User: The target is a glyoxalase from Streptomyces alboflavus.

Target sequence: MSILKTYARLYADSVEQSLPLLQQLTGSDEPDFRFTDGEVQLVGIGDFLLFAGPPEERAKHMHGSATVVVADLDDLTETLLAAGAVITEAATPAPTGRYLYARHAGGPEVEYVEWTPELVRRVVPR

Starting minibinder sequence: SALEEYRKLSKEDQAATLLYALGRAAYETKDEEAKKRYRKLIRKILKKFGAPKPERGDEYFKSLGEKGKKLVEVLGEKELKELVRELMQ

Computed backbone of the complex, before any changes:
């Protein structure tokens, strides 16, 4: 099982308010990805995942404490189940690939994502 | 017995218990073909029953995890597959 990248999650009203500082803090000029889910824009940059949009819409994402990109979501699933974690949202397609949510013992809920091969090649060092 | 305790559970709790059993079986096996079959069964359960309801709390799911572990200790792949088949009916 391989973790490829981990994102800390941030929430804001707009990308324009937050992105310049994140670029400065991370030293990254370009996001790893940027896409829209309804009225919420998701921007991955450095080790941050920014959810930007109206408060009611971005709140739908606030239950997750982190986003962890893995090489193989099936392998992750069996690891989670063997460890006794609770799958709280089953694997679902997204523009970056597919994701699930799981709650670890003690309460934190984490988003686990398997990226498309194209995104892995773009973001993860060769 | 572990099987008797499993059969007393609701359909929803049986589904969650089998997820834990199959997840452990898939994690532990060195047989790559068996691992693929376990993964397929896990996907079938999740597709039909969805994700377990998280509001039941950690102690509840820890209990089902232990029941799943006990099933794997006494049942092989064939028996686990039969339990999934019964669950799906």
């Amino acid at each position: 099982m391989s973790i490829l990248k981990t994102y800390a999650r941030l929430y804001a009203d707009s990308v324009e308010q937050s992105l310049p500082l994140l670029q400065q803090l991370t030293g990254s000029d370009e996001p790893d990805f940027r896409f829209t889910d309804g009225e919420v824009q998701l921007v991955g940059i450095g080790d941050f995942l920014l959810f930007a949009g109206p408060p009611e819409e971005r709140a739908k994402h606030m239950h997750g404490s982190a986003t962890v990109v893995v090489a193989d979501l099936d392998d992750l699933t069996e690891t989670l189940l063997a460890a006794g974690a609770v799958i709280t949202e089953a694997a679902t397609p997204a523009p970056t690939g597919r994701y699930l949510y799981a709650r670890h013992a003690g309460g934190p809920e984490v988003e686990y994502v398997e990226w498309t091969p194209e995104l892995v090649r773009r973001v993860v060092p060769r | 017995s572990a099987l008797e305790e499993y059969r007393k559970l609701s359909k929803e709790d049986q589904a969650a218990t089998l997820l834990y059993a199959l997840g452990r079986a898939a994690y532990e096996t060195k047989d790559e073909e068996a691992k693929k079959r376990y993964r397929k069964l896990i996907r079938k359960i999740l597709k039909k029953f969805g994700a377990p309801k998280p509001e039941r709390g950690d102690e509840y799911f820890k209990s089902l995890g232990e029941k799943g572990k006990k099933l794997v200790e006494v049942l092989g792949e064939k028996e686990l597959k039969e339990l999934v088949r019964e669950l799906m009916q």

Expert: The structures and effects on binding discussed here are a prediction model's presumably reasonable guesses, not measurements.

User: What does Ala26Lys do in the binder's second helix?

Expert: The variant is much less likely to bind, by the model. Ala26 rests against the target's Glu78, and with lysine the binder has no reliable placement. A positive charge looks attractive beside glutamate, but there may be too little room for a long side chain. The starting sequence remains the working design.

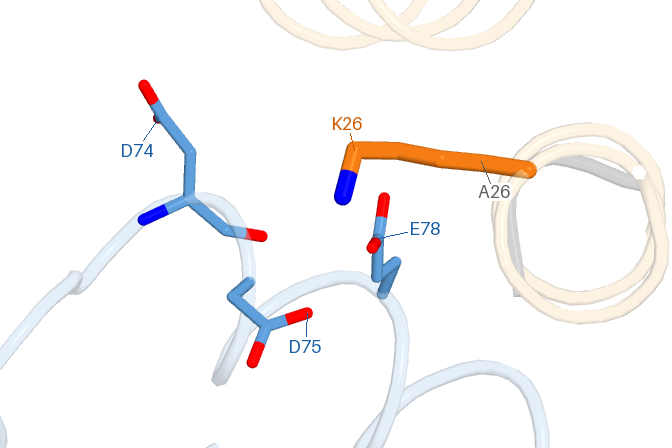
Ala26Lys overlaid on the earlier pose near target Asp74, Asp75 and Glu78, with the old side chain gray, the new one orange and target residues blue. Throughout, dashed lines are the polar contacts of just the one model drawn; the text counts only contacts that most of the models share.

User: What about Leu19Tyr and Ala26Leu in the same helix?

Expert: Predicted binding is reduced, so neither is kept. Leu19 lies against the target's Leu81 and Ala26 against its Glu78, but the variant has no dependable pose. Both replacements add bulk, so crowding is plausible, though either could be responsible.

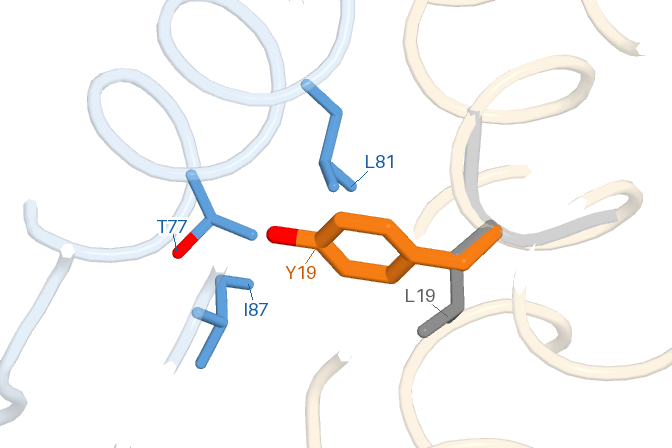
Leu19Tyr overlaid on the earlier pose near target Thr77, Leu81 and Ile87.

User: How does Ala51Glu, in a loop, fare with Phe61Leu in the fourth helix?

Expert: This variant is expected to be a weaker binder and is set aside. Ala51 sits against the target's Ile87 and Thr88, and Phe61 covers its Val86. The model cannot place the variant confidently. A charge beside isoleucine or reduced coverage of valine could each be costly.

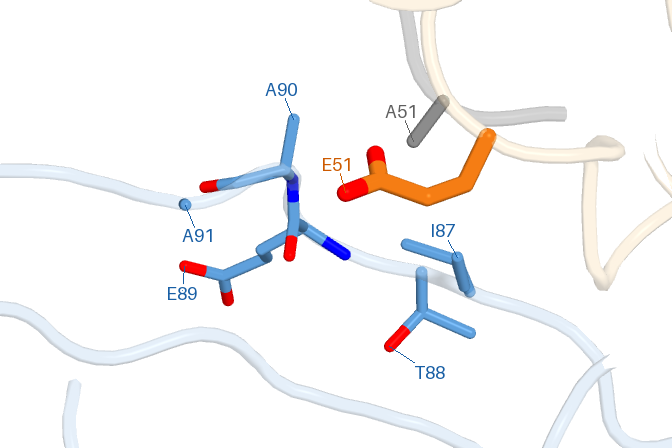
Ala51Glu overlaid on the earlier pose near target Ile87, Thr88, Glu89, Ala90 and Ala91.

User: And Tyr27His in the second helix with Arg43Gln in the third?

Expert: Predicted binding is improved, and this becomes the working design. His27 meets the target's Thr79 and Ala82, as tyrosine does, while Gln43 gives up arginine's salt bridge and only grazes the target's Asp74. The binder's Arg39 gains close contact with target Glu78 as Lys35 loses it, keeping its salt bridge. Binder Arg56 also gains a backbone hydrogen bond to target Arg103. The interface may settle better overall, but neither replacement can be credited alone.

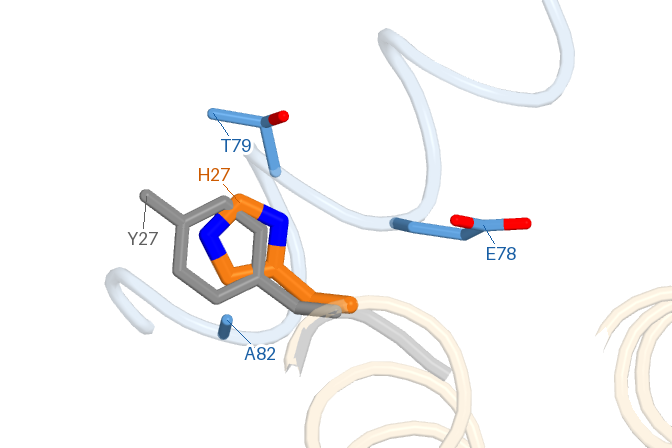
Tyr27His with target Glu78, Thr79 and Ala82.

User: What happens with Tyr20Trp in the second helix?

Expert: It is expected to reduce affinity sharply, so tyrosine stays. Tyr20 nestles against the target's Leu81 and Gly84 and hydrogen bonds to the backbone of its Ala85. Tryptophan leaves the pose uncertain, probably because it is larger and lacks the hydroxyl suited to that bond.

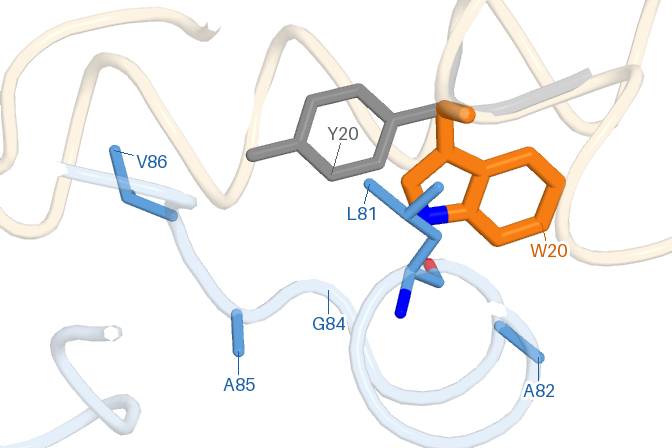
Tyr20Trp overlaid on the earlier pose near target Leu81, Ala82, Gly84, Ala85 and Val86.

User: How about Lys35Met in the third helix?

Expert: The model makes this variant far less likely to bind, and it is dropped. Lys35 forms a salt bridge with the target's Glu78, and with methionine no convincing complex emerges. The two side chains are similar in length, which suggests that the positive charge is what matters.

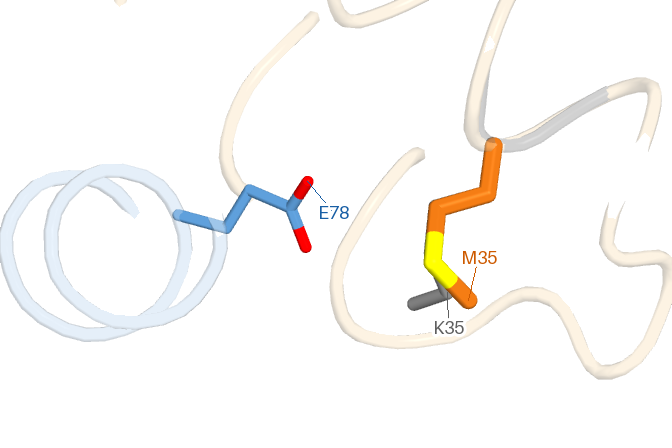
Lys35Met overlaid on the earlier pose near target Glu78.

User: What does Leu19Thr do?

Expert: Predicted binding is reduced, and leucine stays. In the working design Leu19 only brushes the target's Leu81, as does threonine. In the binder's loop, Pro52 gains contact with target Val86 while Pro54 loses target Thr88. These contacts explain little, though a small, polar, beta-branched residue may support the helix less well.

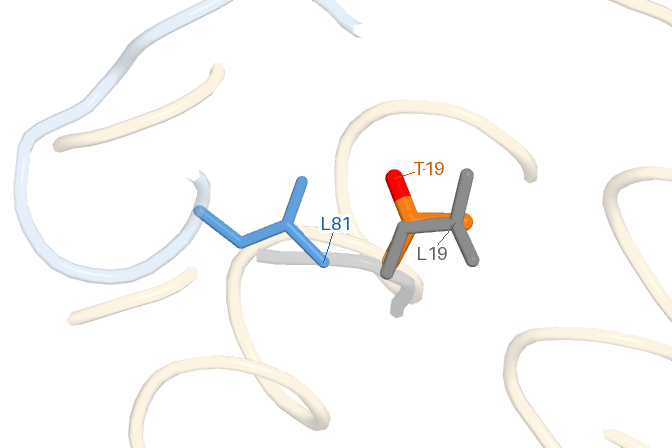
Leu19Thr with target Leu81.

User: And Arg24Ile, also in the second helix?

Expert: This is expected to enhance affinity, and it joins the working design. Arg24 by now makes only glancing contact with the target's Ala82, whereas isoleucine fits against it. The binder's Lys35 also regains close contact with target Glu78. A compact hydrophobic side chain seems to suit alanine's methyl group better than a long, charged one.

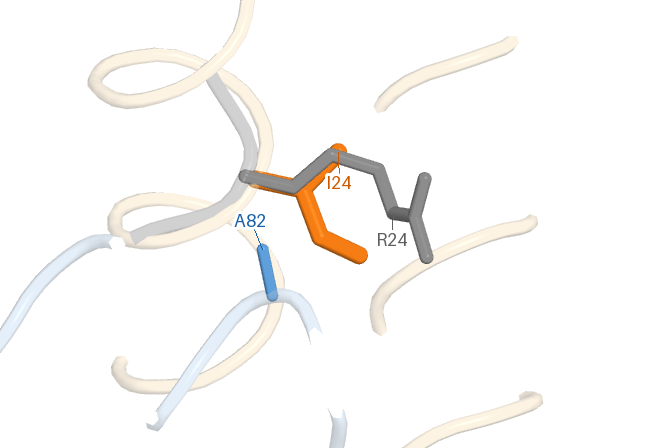
Arg24Ile with target Ala82.

User: What comes of Pro52Phe in the loop with Asp58Leu in the fourth helix?

Expert: The variant is expected to be a much weaker binder, so both are discarded. Pro52 lightly touches the target's Val86 and Ile87, while Asp58 forms a salt bridge with its Arg103 and a hydrogen bond to the backbone of its Gly106. The variant has no trustworthy pose. Leucine can make neither polar bond, and removing proline may also loosen the loop.

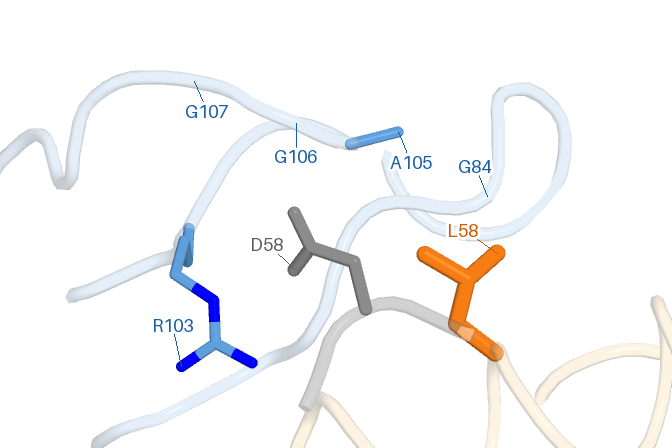
Asp58Leu overlaid on the earlier pose near target Gly84, Arg103, Ala105, Gly106 and Gly107.

User: What about Arg39Glu and Gln43Asn in the third helix?

Expert: Predicted binding is greatly reduced, and neither is carried forward. Arg39 lies against the target's Asp74 and Glu78 and forms salt bridges with its Asp75 and Glu78, while Gln43 just reaches Asp74. Neither new residue holds a steady target contact, and the binder shifts. Its His27 loses target Thr79, and its Arg56 and Asp58 lose their hydrogen bonds to target Arg103 and Gly106. Repulsion between Glu39 and the acidic patch is a likely cause, though Asn43 may contribute.

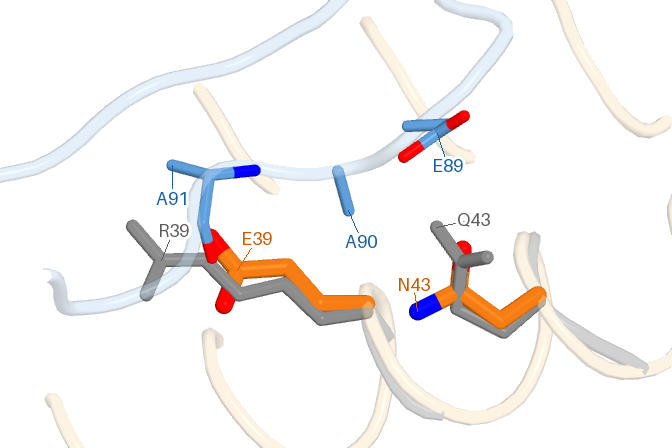
Arg39Glu and Gln43Asn, with the old binder overlaid on the new pose, near target Glu89, Ala90 and Ala91.

User: How does Leu46Trp fare in that helix?

Expert: Predicted binding is essentially unchanged, so the working design keeps leucine. Leu46 hardly reaches the target's Ala90, whereas tryptophan spreads across its Thr77, Ile87, Ala90 and Ala91. However, binder Ile42 loses contact with target Leu81, and binder Arg56 loses its backbone hydrogen bond to target Arg103. The gains and losses appear to cancel.

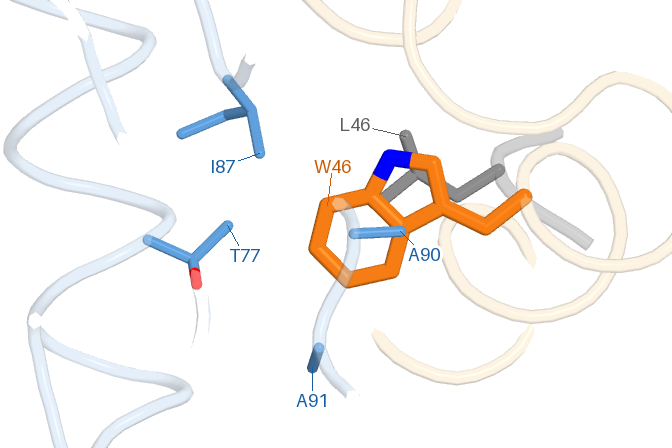
Leu46Trp with target Thr77, Ile87, Ala90 and Ala91.

User: And Arg39Asn together with Phe61Tyr?

Expert: By the model, binding becomes much less likely, and both are left out. The variant cannot be placed with confidence. Asparagine lacks the charge and reach for Arg39's salt bridges to the target's Asp75 and Glu78, and tyrosine adds a hydroxyl to the ring covering the target's Val86. Either could hurt.

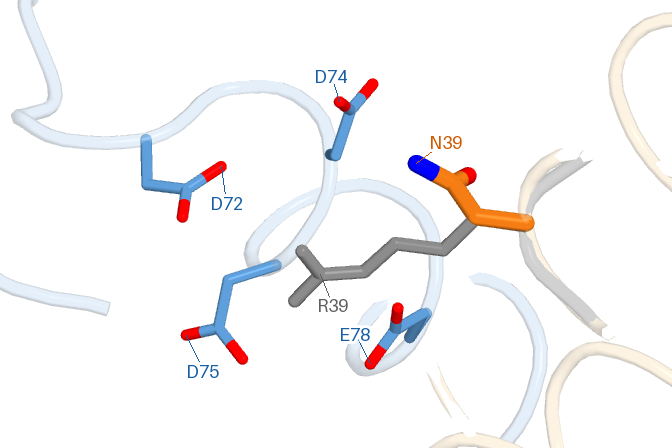
Arg39Asn overlaid on the earlier pose near target Asp72, Asp74, Asp75 and Glu78.

User: What does Asp58Leu do on its own?

Expert: A large loss of affinity is expected, so aspartate stays. Leucine still touches the target's Arg103 and Gly106, but the salt bridge and hydrogen bond are gone. Binder Pro54 also loses target Thr88, and binder Arg56 loses its backbone bond to Arg103. Aspartate's polar bonds seem to anchor this whole stretch in a way that simple contact cannot.

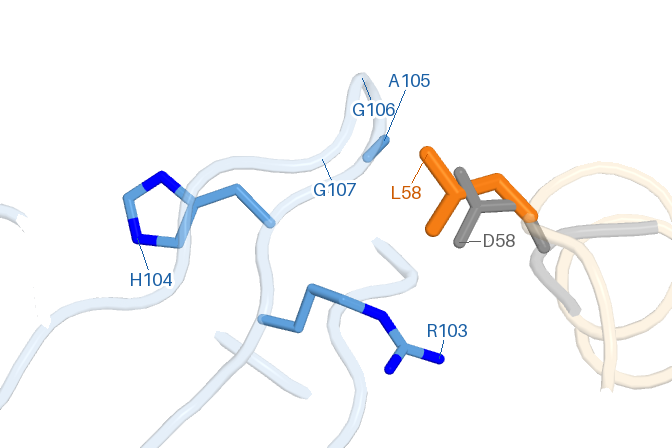
Asp58Leu with target Arg103, His104, Ala105, Gly106 and Gly107.

User: How about Ala26Tyr?

Expert: This variant is expected to be a far weaker binder and is not kept. Alanine's close fit against the target's Glu78 gives way to an uncertain pose. Together with the lysine and leucine variants, this suggests that the position has room only for a small side chain.

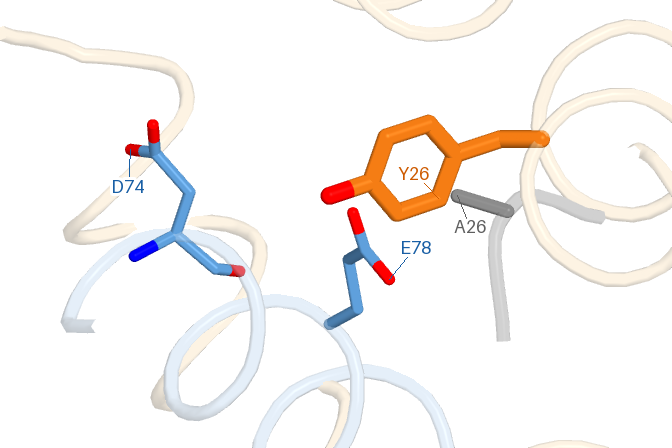
Ala26Tyr overlaid on the earlier pose near target Asp74 and Glu78.

User: What happens with Leu19Tyr alone?

Expert: Predicted binding is strongly reduced, so leucine remains. Although Leu19 only skims the target's Leu81, tyrosine leaves the model without a reliable complex. That light contact does not explain so large an effect. Since threonine also fares worse, leucine's particular size and shape may help position the helix.

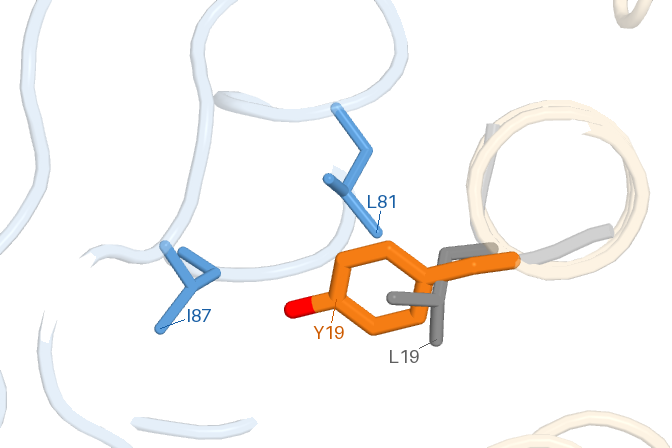
Leu19Tyr with target Leu81 and Ile87.

User: And Gly65Phe in the fourth helix?

Expert: The variant is more likely to bind, by the model, and becomes the working design. Gly65 has no lasting contact with the target, while phenylalanine lies across its Ala82, Ala83 and Gly84. These small residues at the end of a target helix probably offer an accessible surface for a flat ring, and no other contact is lost.

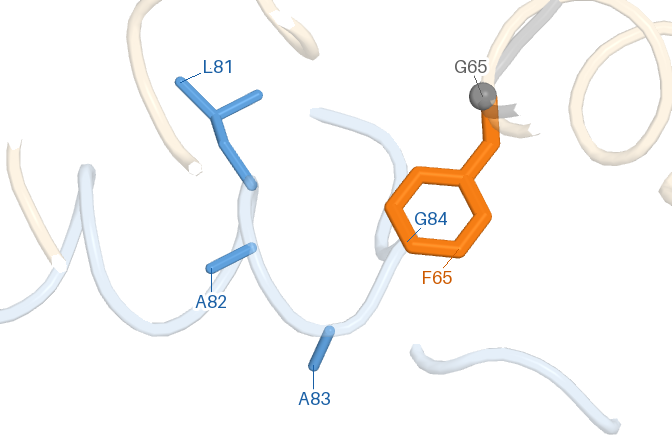
Gly65Phe with target Leu81, Ala82, Ala83 and Gly84.

User: What about Leu19Tyr with Arg56Glu in the loop?

Expert: The pair is expected to reduce affinity greatly and is dropped. Leu19 grazes the target's Leu81 and Arg56 makes a backbone hydrogen bond to its Arg103, but the variant has no dependable placement. Leu19Tyr alone already causes a large predicted loss, so this says little about Glu56.

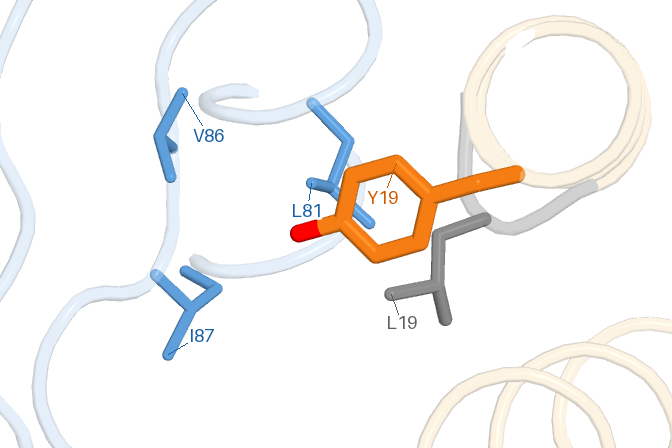
Leu19Tyr with target Leu81, Val86 and Ile87.

User: How do Leu19Asp and Arg39Asp fare together?

Expert: Predicted binding falls steeply, and the working design stays as it is. No convincing pose emerges. Asp19 puts a charge in place of a leucine near the target's hydrophobic Leu81. Asp39 cannot form arginine's salt bridges and would probably repel the target's Asp74, Asp75 and Glu78. Their separate effects are unknown.

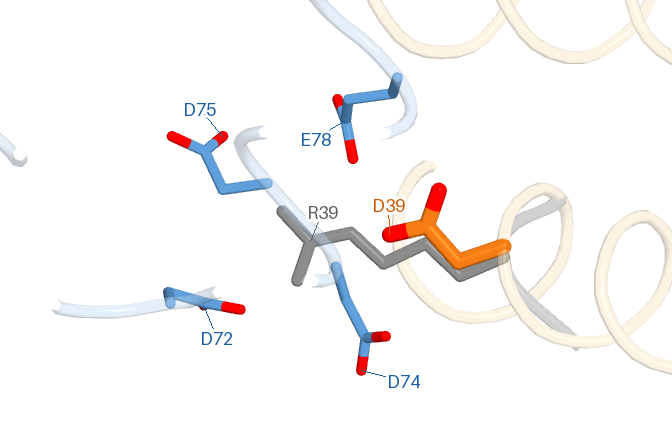
Arg39Asp overlaid on the earlier pose near target Asp72, Asp74, Asp75 and Glu78.

User: What does Phe61Leu do by itself?

Expert: It is expected to make a much weaker binder, so phenylalanine stays. Phe61 covers the target's Val86, while leucine only brushes Val86 and Arg103. Binder Pro52 gains contact with Val86, but Pro54 loses target Thr88, and both Pro54 and Arg56 lose their backbone hydrogen bonds to target Arg103. The ring seems to cover the valine and support the neighboring loop.

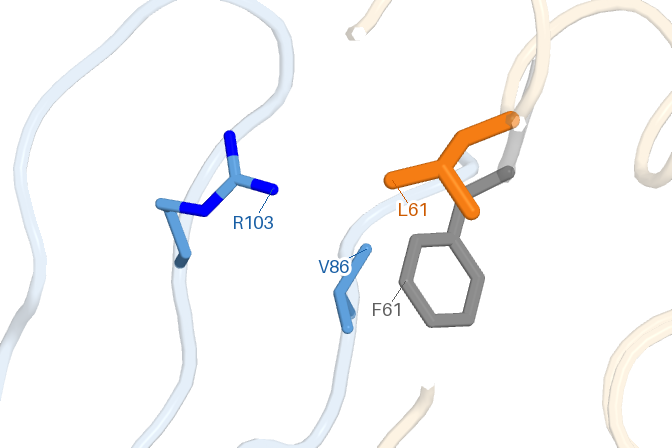
Phe61Leu with target Val86 and Arg103.

User: Which design is best overall?

Expert: The working design with Arg24Ile, Tyr27His, Arg43Gln and Gly65Phe. It is expected to be a much stronger binder than the starting design, and its interface is predicted with confidence.

Its sequence is: SALEEYRKLSKEDQAATLLYALGIAAHETKDEEAKKRYRKLIQKILKKFGAPKPERGDEYFKSLFEKGKKLVEVLGEKELKELVRELMQ

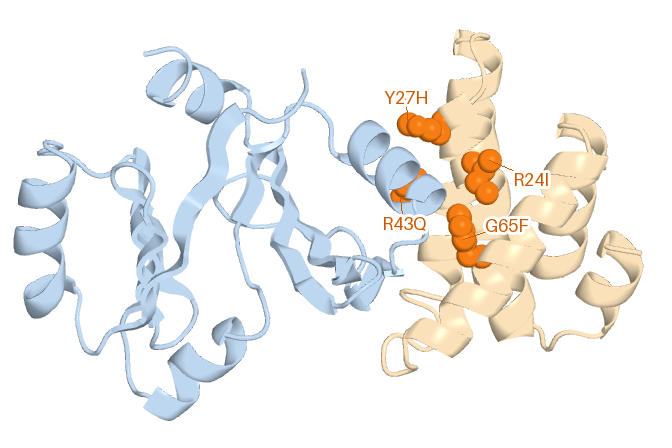
The whole final complex, with the target pale blue, the binder pale orange and side chains that differ from the start as orange spheres.

User: What does this target want from a binder?

Expert: The predictions favor positive charges facing the target's acidic helix, with binder Lys35 pairing with Glu78 and binder Arg39 with Asp75 and Glu78. At the target's Arg103 they favor the opposite charge, binder Asp58, which also bonds to the backbone of target Gly106. The binder's loop adds backbone bonds to Arg103 through Pro54 and Arg56, and meets target Thr88 through Ala51 and Pro54.

Between these polar anchors, the predictions favor closely fitted, largely hydrophobic side chains. Binder Tyr20 and Ile42 meet target Leu81, with Tyr20 also bonding to the backbone of target Ala85. Binder Ile24 and His27 meet target Ala82, and phenylalanines at binder positions 61 and 65 cover the target's Val86 and its Ala82 to Gly84 stretch.

The predictions argue against enlarging the binder's Ala26 or Tyr20, shrinking Phe61, or replacing Leu19 despite its light contact. They also disfavor removing the charge at binder positions 35 and 58, and probably 39, which changes only alongside other replacements. Added bulk looks useful where it reaches open target surface and leaves existing contacts intact.